The binder covers an exposed strand edge of the target, along with the neighbouring turn and part of a nearby hairpin. The target is an SPP1 family predicted phage head-tail adaptor from an unclassified Bosea, possibly a single domain of it.

Target sequence: MLAAGTLFHTITIERETKTRTPSRGTVSAWTEIATTRAEVVKSSSADFTTGFGTAQQGTVIFRIRWREGLTTADRIVFNGRAHQIKEIAEIGRRVGLEIRAVALS

Starting minibinder, 86 residues: PNWFGRLTKDGMWIEADDDGNAAFIDPKGTPYSAIVKQDGNILYVTYYDKNKIPLARVEHDAPPGLSRDELLDVLEIAFKDFLAAI

Folding the sequences together gives this model.
Amino acid sequence: MLAAGTLFHTITIERETKTRTPSRGTVSAWTEIATTRAEVVKSSSADFTTGFGTAQQGTVIFRIRWREGLTTADRIVFNGRAHQIKEIAEIGRRVGLEIRAVALS
Amino acid sequence: PNWFGRLTKDGMWIEADDDGNAAFIDPKGTPYSAIVKQDGNILYVTYYDKNKIPLARVEHDAPPGLSRDELLDVLEIAFKDFLAAI
């Protein structure tokens, strides 16, 4: 259940587009496709390696109201940092999305 | 670092150093930073906002060994393409 009182934060969702230029070059640019409220759950900054995997520092879980068309090629800007989307899972039947993302720097 | 730059006819400031760092101001006064990298005959320019978030990358043909003035010529074209894309 995605409770409205837990969506305290605001995030921007961006999509990369590639266009050709008049000079026969290309431009790949990130543009905003949405600004939405979100619940933000950060993993511990002291995450440790477990087994053969390493918990990646900067992992954040975003929970937002459901929307169509979001893919792992999109990114989230939050708190002045870009985050690469790793996974998107539906909450309920079109109630929300749970997005696992990693800060890029 | 040795910075070199110019003010364009369109009112843009463009500058770069010898290490691939670049900075730009658009006609409205908005600043951008960038990293310039050449790979073969393609110049790659990645533009960043004030928070160091990458905004865009422009790829433009350029032979290796550009003079400073030639590099600024290419950077001017690339910056116009960037501004048109955002």

All structures and binding changes here are computational predictions, not observations.

Initially, the binder's strand 6 pairs with the target edge through backbone hydrogen bonds: Leu55 to target Trp30, Arg57 to target Ser28, and Glu59 to target Thr26. The preceding loop and helix 1 add contacts. Each mutant is built on and compared with the incumbent, the best design so far.

## Mutant 1

With A56N, R57I and D81L, predicted binding is much weaker, and no reliable complex emerges. In the incumbent, binder Ala56 rests on target Ala29, Arg57 lies near the like charge of target Lys18, and helix residue Asp81 hydrogen-bonds to target Thr21 and Ser23. Leucine cannot make those bonds and asparagine may crowd Ala29, but no single mutation can be blamed.

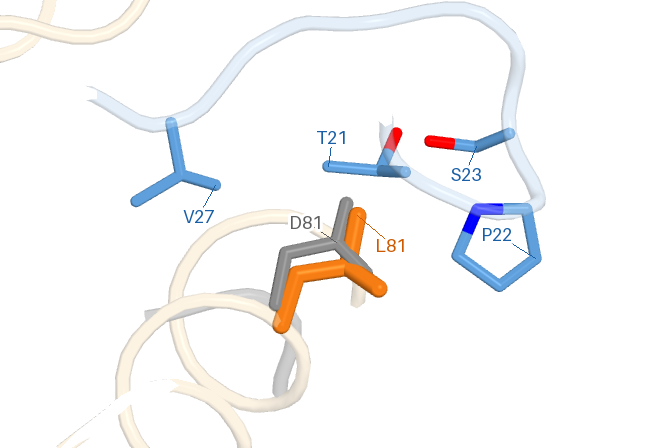
D81L overlaid on the incumbent's pose near target Thr21, Pro22, Ser23 and Val27, with the old side chain gray, the new one orange and target residues blue. The close-ups each come from a single predicted structure, whose polar contacts are dashed; the text goes by what most predictions agree on, which may be fewer bonds.

## Mutant 2

L55F, D81K and A85D rank far lower, again without a dependable pose. Binder Leu55 pairs through its backbone, which phenylalanine could in principle preserve. The helix mutations look more suspect: a long lysine replaces Asp81, and a charge replaces the Ala85 methyl that sits against hydrophobic target Val27.

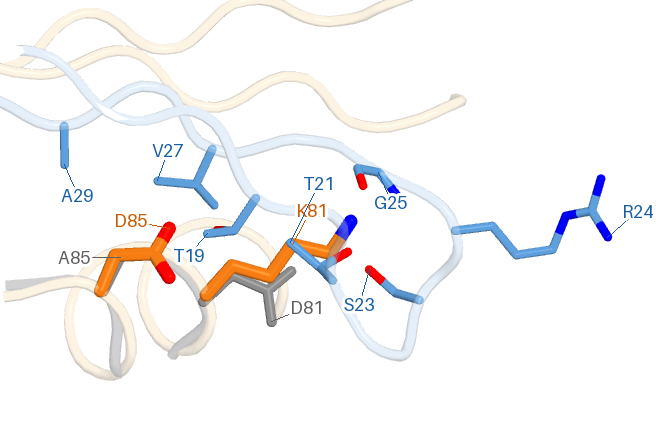
D81K and A85D overlaid on the incumbent's pose, near target Thr21, Ser23, Val27 and Ala29.

## Mutant 3

The predicted effect of I53L, P54V and D81E is negative. In the incumbent's loop, Ile53 leans on target Arg81 and Ala82, while the Pro54 backbone hydrogen-bonds to target Arg75. Glutamate keeps the charge of binder Asp81 but reaches farther. The mutant's placement is too uncertain to show which contact suffers.

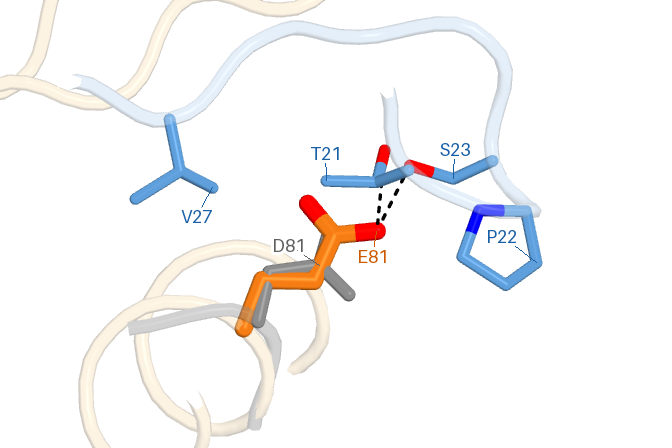
D81E beside target Thr21, Pro22, Ser23 and Val27.

## Mutant 4

L55H, E59K and A85L are predicted to be strongly deleterious, and the binder finds no convincing placement. Two of its strand-pairing residues change, one reversing its charge, while leucine adds bulk where Ala85 meets target Val27. Crowding is plausible but not isolated.

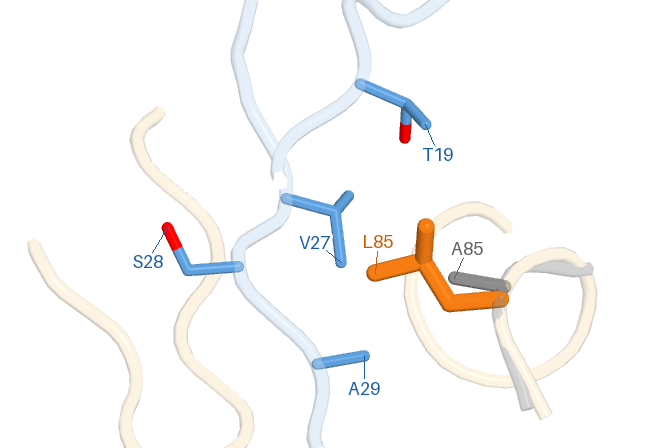
A85L overlaid on the incumbent's pose, near target Thr19, Val27, Ser28 and Ala29.

## Mutant 5

M12L is predicted to be neutral and is not kept. Neither methionine nor leucine at this position in binder strand 2 makes lasting contact with the target, consistent with the unchanged rank.

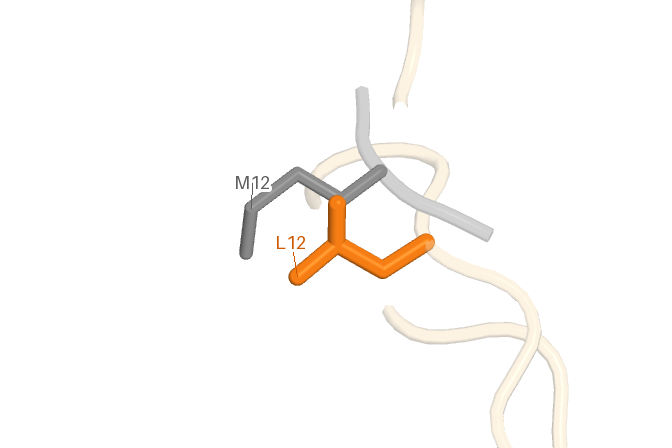
M12L, with no target residue close enough to draw.

## Mutant 6

A85S alone makes predicted binding weaker. Binder Ser85 still touches target Val27, as alanine does, so the cost probably lies in chemistry: a hydroxyl is a poor partner for a hydrophobic side chain, and serine is less favorable in a helix. The starting design remains the incumbent.

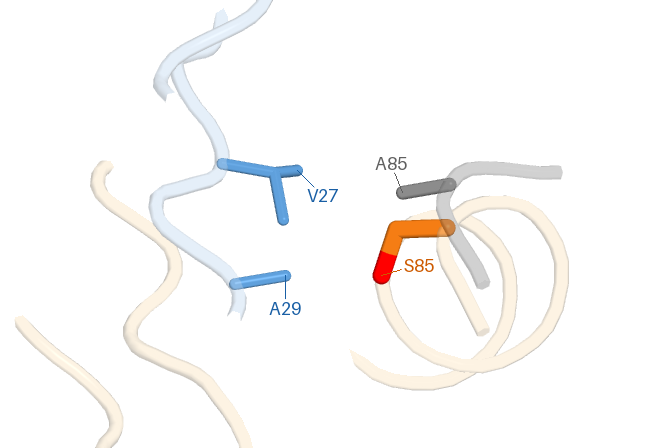
A85S beside target Val27 and Ala29.

## Mutant 7

Y47F, H60Q and D81G rank higher, and all three are carried forward in a new incumbent. Binder His60, in strand 6, only grazes target Ser23, whereas Gln60 hydrogen-bonds to its backbone. Gly81 gives up the aspartate's bonds and merely brushes target Thr21 and Val27. Position 47, in binder strand 5, has no persistent target contact either way.

The flexible glutamine amide may suit the turn's exposed backbone, and glycine may let the helix settle closer, but the credit cannot be divided. The Asp81 hydrogen bonds are evidently dispensable in this combination.

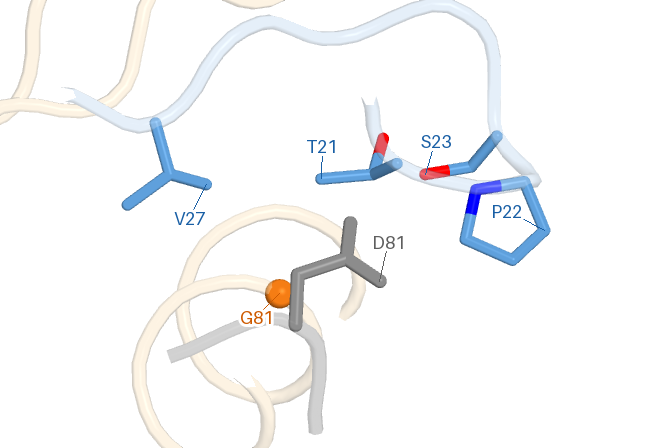
D81G beside target Thr21, Pro22, Ser23 and Val27.

## Mutant 8

I77N leaves the ranking essentially unchanged. In the binder helix, Asn77 sits against target Ser23, which isoleucine hardly reaches, and binder Gln60 gains a hydrogen bond to that serine. The added contact brings no predicted benefit, so Ile77 stays.

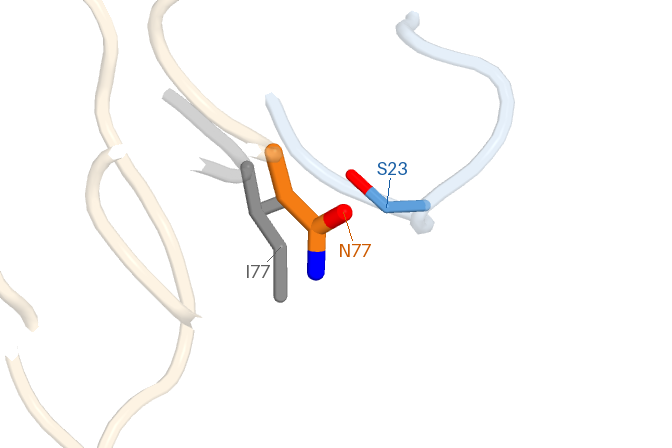
I77N beside target Ser23.

## Mutant 9

I53K, L55F and G81Y are far inferior by the score. Binder Ile53 lies against target Gly80 and Arg81; lysine instead contacts target Val77 and Ala82 and forms a salt bridge with target Glu14, but approaches the positive charge of target Arg75. Binder Phe55 retains the backbone pairing, Tyr81 presses on target Thr21, Pro22 and Ser23, and Gln60 gains a bond to Ser23.

Charge repulsion or a bulky ring wedged under the helix could outweigh these gains, though neither is tested alone.

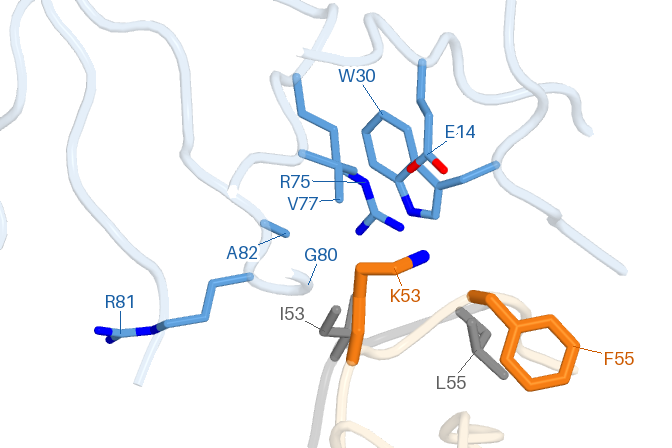
I53K and L55F among target Glu14, Trp30, Arg75, Val77, Gly80, Arg81 and Ala82.

## Mutant 10

Together, L7P, P54E and Q60K are predicted to be neutral, and the incumbent stands. Binder Lys60 loses the glutamine's bond to the target Ser23 backbone and only skims Ser23 and Gly25. Binder Glu54 keeps the backbone bond to target Arg75, and binder Arg57 gains a salt bridge with target Glu16. Position 7, in binder strand 1, stays off the interface. Gains and losses may be cancelling.

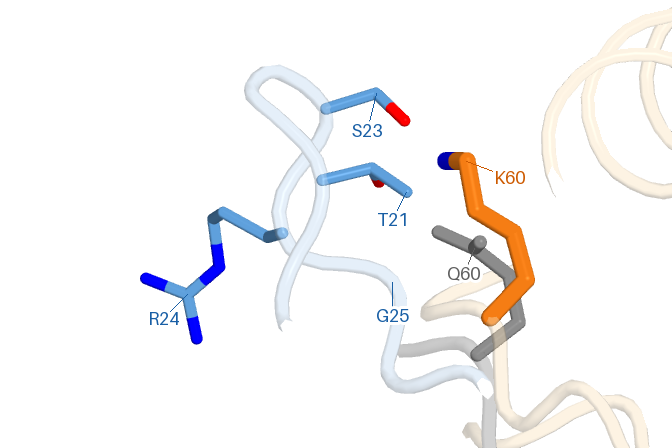
Q60K beside target Thr21, Ser23, Arg24 and Gly25.

## Mutant 11

Predicted binding is weaker with E59L, which is discarded. Binder Leu59 pairs with the target Thr26 backbone just as glutamate does, so the contacts do not explain the drop. A polar or acidic side chain may simply suit this spot better.

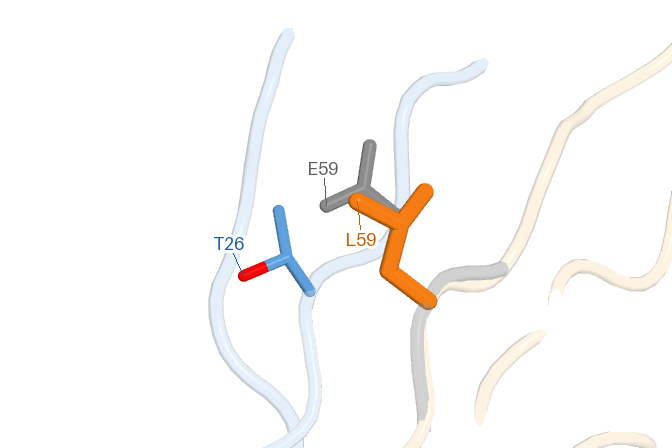
E59L beside target Thr26.

## Mutant 12

P54E by itself is predicted to be beneficial and joins the incumbent. Its backbone bond to target Arg75 persists, and new contacts appear at the other end of the interface: binder Gln60 hydrogen-bonds to target Thr21, binder Ile77 meets target Ser23, and binder Lys80 meets target Pro22.

Replacing the rigid proline may let the binder reseat, and an acid suits the neighbourhood of an arginine, although no salt bridge appears. This gain suggests that L7P, Q60K or both offset P54E in mutant 10.

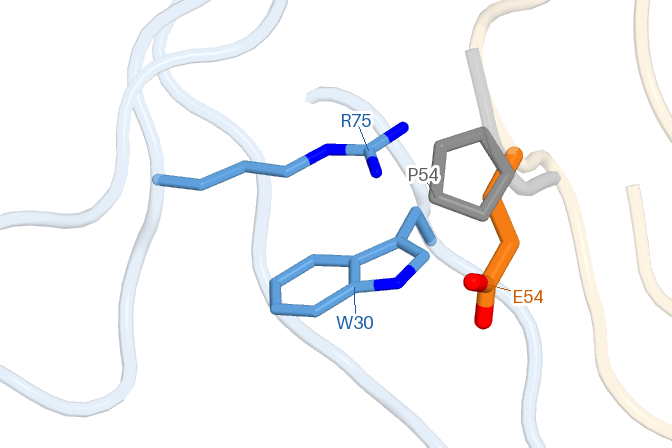
P54E beside target Trp30 and Arg75.

## Mutant 13

E54R, A56F and I86T rank far lower and yield no trustworthy pose. Arginine at binder position 54 would put a positive charge near target Arg75, and phenylalanine would need much more room than Ala56 against target Ala29. The binder's terminal Ile86 makes only glancing contact with Ala29, making its replacement a less obvious cause.

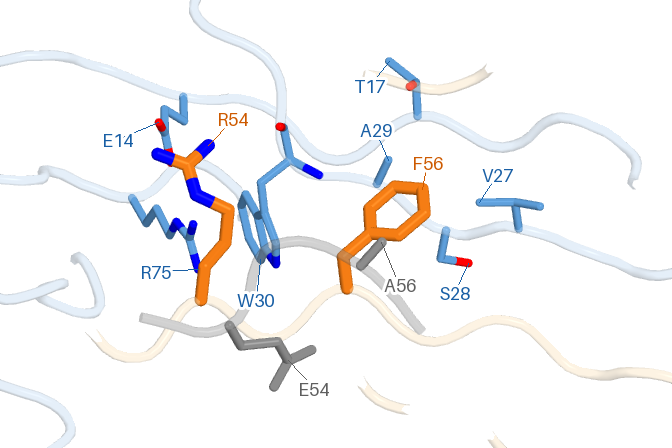
A56F and E54R overlaid on the incumbent's pose, near target Glu14, Ala29, Trp30 and Arg75.

## Mutant 14

For A56E, R57G and K80R, the predicted effect is strongly negative, with no well-defined complex. Glutamate brings size and charge to the small nonpolar contact with target Ala29, and glycine may loosen the binder strand where it pairs with target Ser28. Arginine is a milder change for the lysine resting on target Pro22, but the effects cannot be separated.

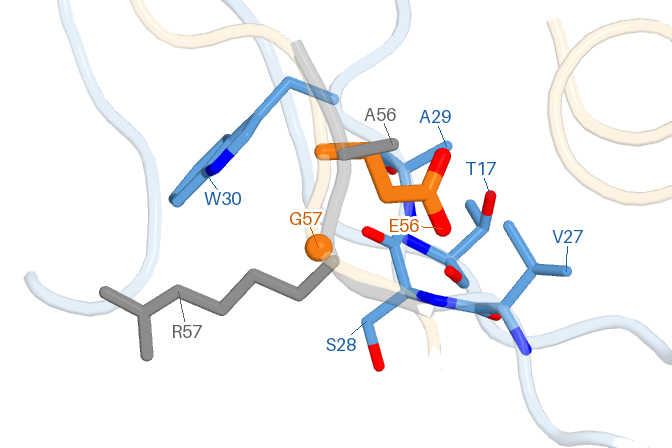
A56E and R57G overlaid on the incumbent's pose, near target Val27, Ser28, Ala29 and Trp30.

## Mutant 15

R57K ranks level with the incumbent and is not adopted. Lysine preserves both the positive charge and the backbone bond to target Ser28, suggesting that arginine's particular head group is unnecessary.

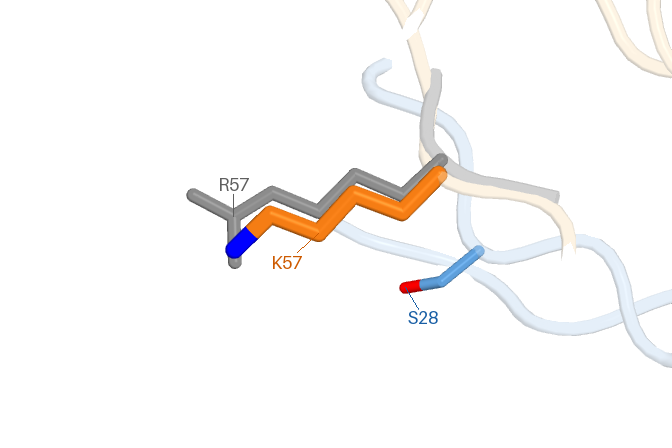
R57K beside target Ser28.

## Mutant 16

E54G, R57Y and A85M make predicted binding much weaker. Binder positions 54 and 57 keep their backbone bonds, and Tyr57 adds side-chain contact with target Ser28. Binder Met85 extends beyond target Val27 to Thr17, Thr19 and Ala29. Meanwhile, the contacts with the target turn gained in mutant 12 all disappear. Methionine may prop the helix away, or losing Glu54 may undo the reseating.

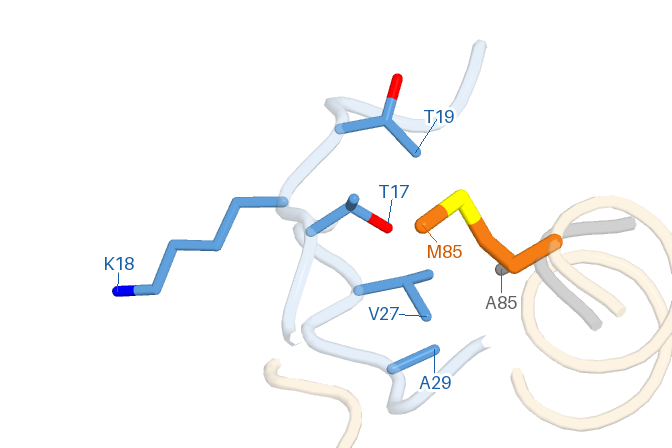
A85M among target Thr17, Lys18, Thr19, Val27 and Ala29.

## The resulting design

Mutant 12 is the best overall, carrying Y47F, P54E, H60Q and D81G. It ranks far higher than the starting design, and its interface is confidently predicted.

Final sequence: PNWFGRLTKDGMWIEADDDGNAAFIDPKGTPYSAIVKQDGNILYVTFYDKNKIELARVEQDAPPGLSRDELLDVLEIAFKGFLAAI

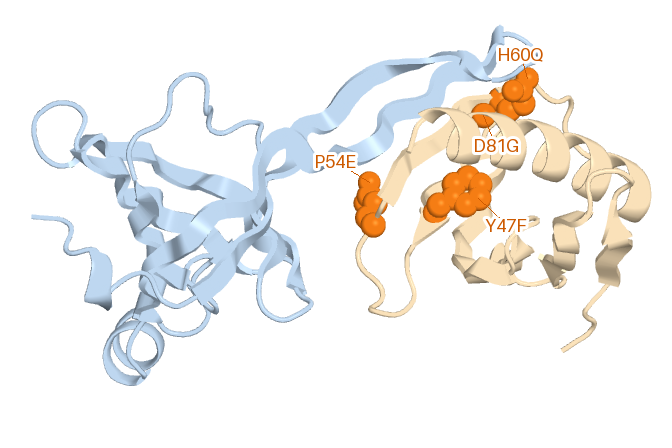
The final complex, with the target pale blue, the binder pale orange and side chains that differ from the start as orange spheres.

## What the target wants

The predictions favor a binder strand paired through positions 55, 57 and 59 with target Trp30, Ser28 and Thr26. Side chains still matter there: arginine and lysine serve equally at 57, while glutamate outranks leucine at 59.

Nonpolar binder residues cover the adjoining surface, with Ala56 on target Ala29, and Val58 and Ala85 on target Val27. Serine at 85 is unfavorable alone. Larger or charged replacements at 56 and 85 occur only in losing combinations, so they are best avoided, though individually untested.

In the binder loop, the predictions favor Glu54 near target Arg75 and retain Ile53 against target Gly80 and Arg81; positive charge at either position accompanies large losses. At the target's Thr21–Ser23 turn, the favored arrangement has binder Gln60 supplying hydrogen bonds, Ile77 and Lys80 packing, and Gly81 leaving room, though Gln60 and Gly81 are supported only jointly with Phe47. Bulk added merely to gain contacts is not rewarded in these mutants.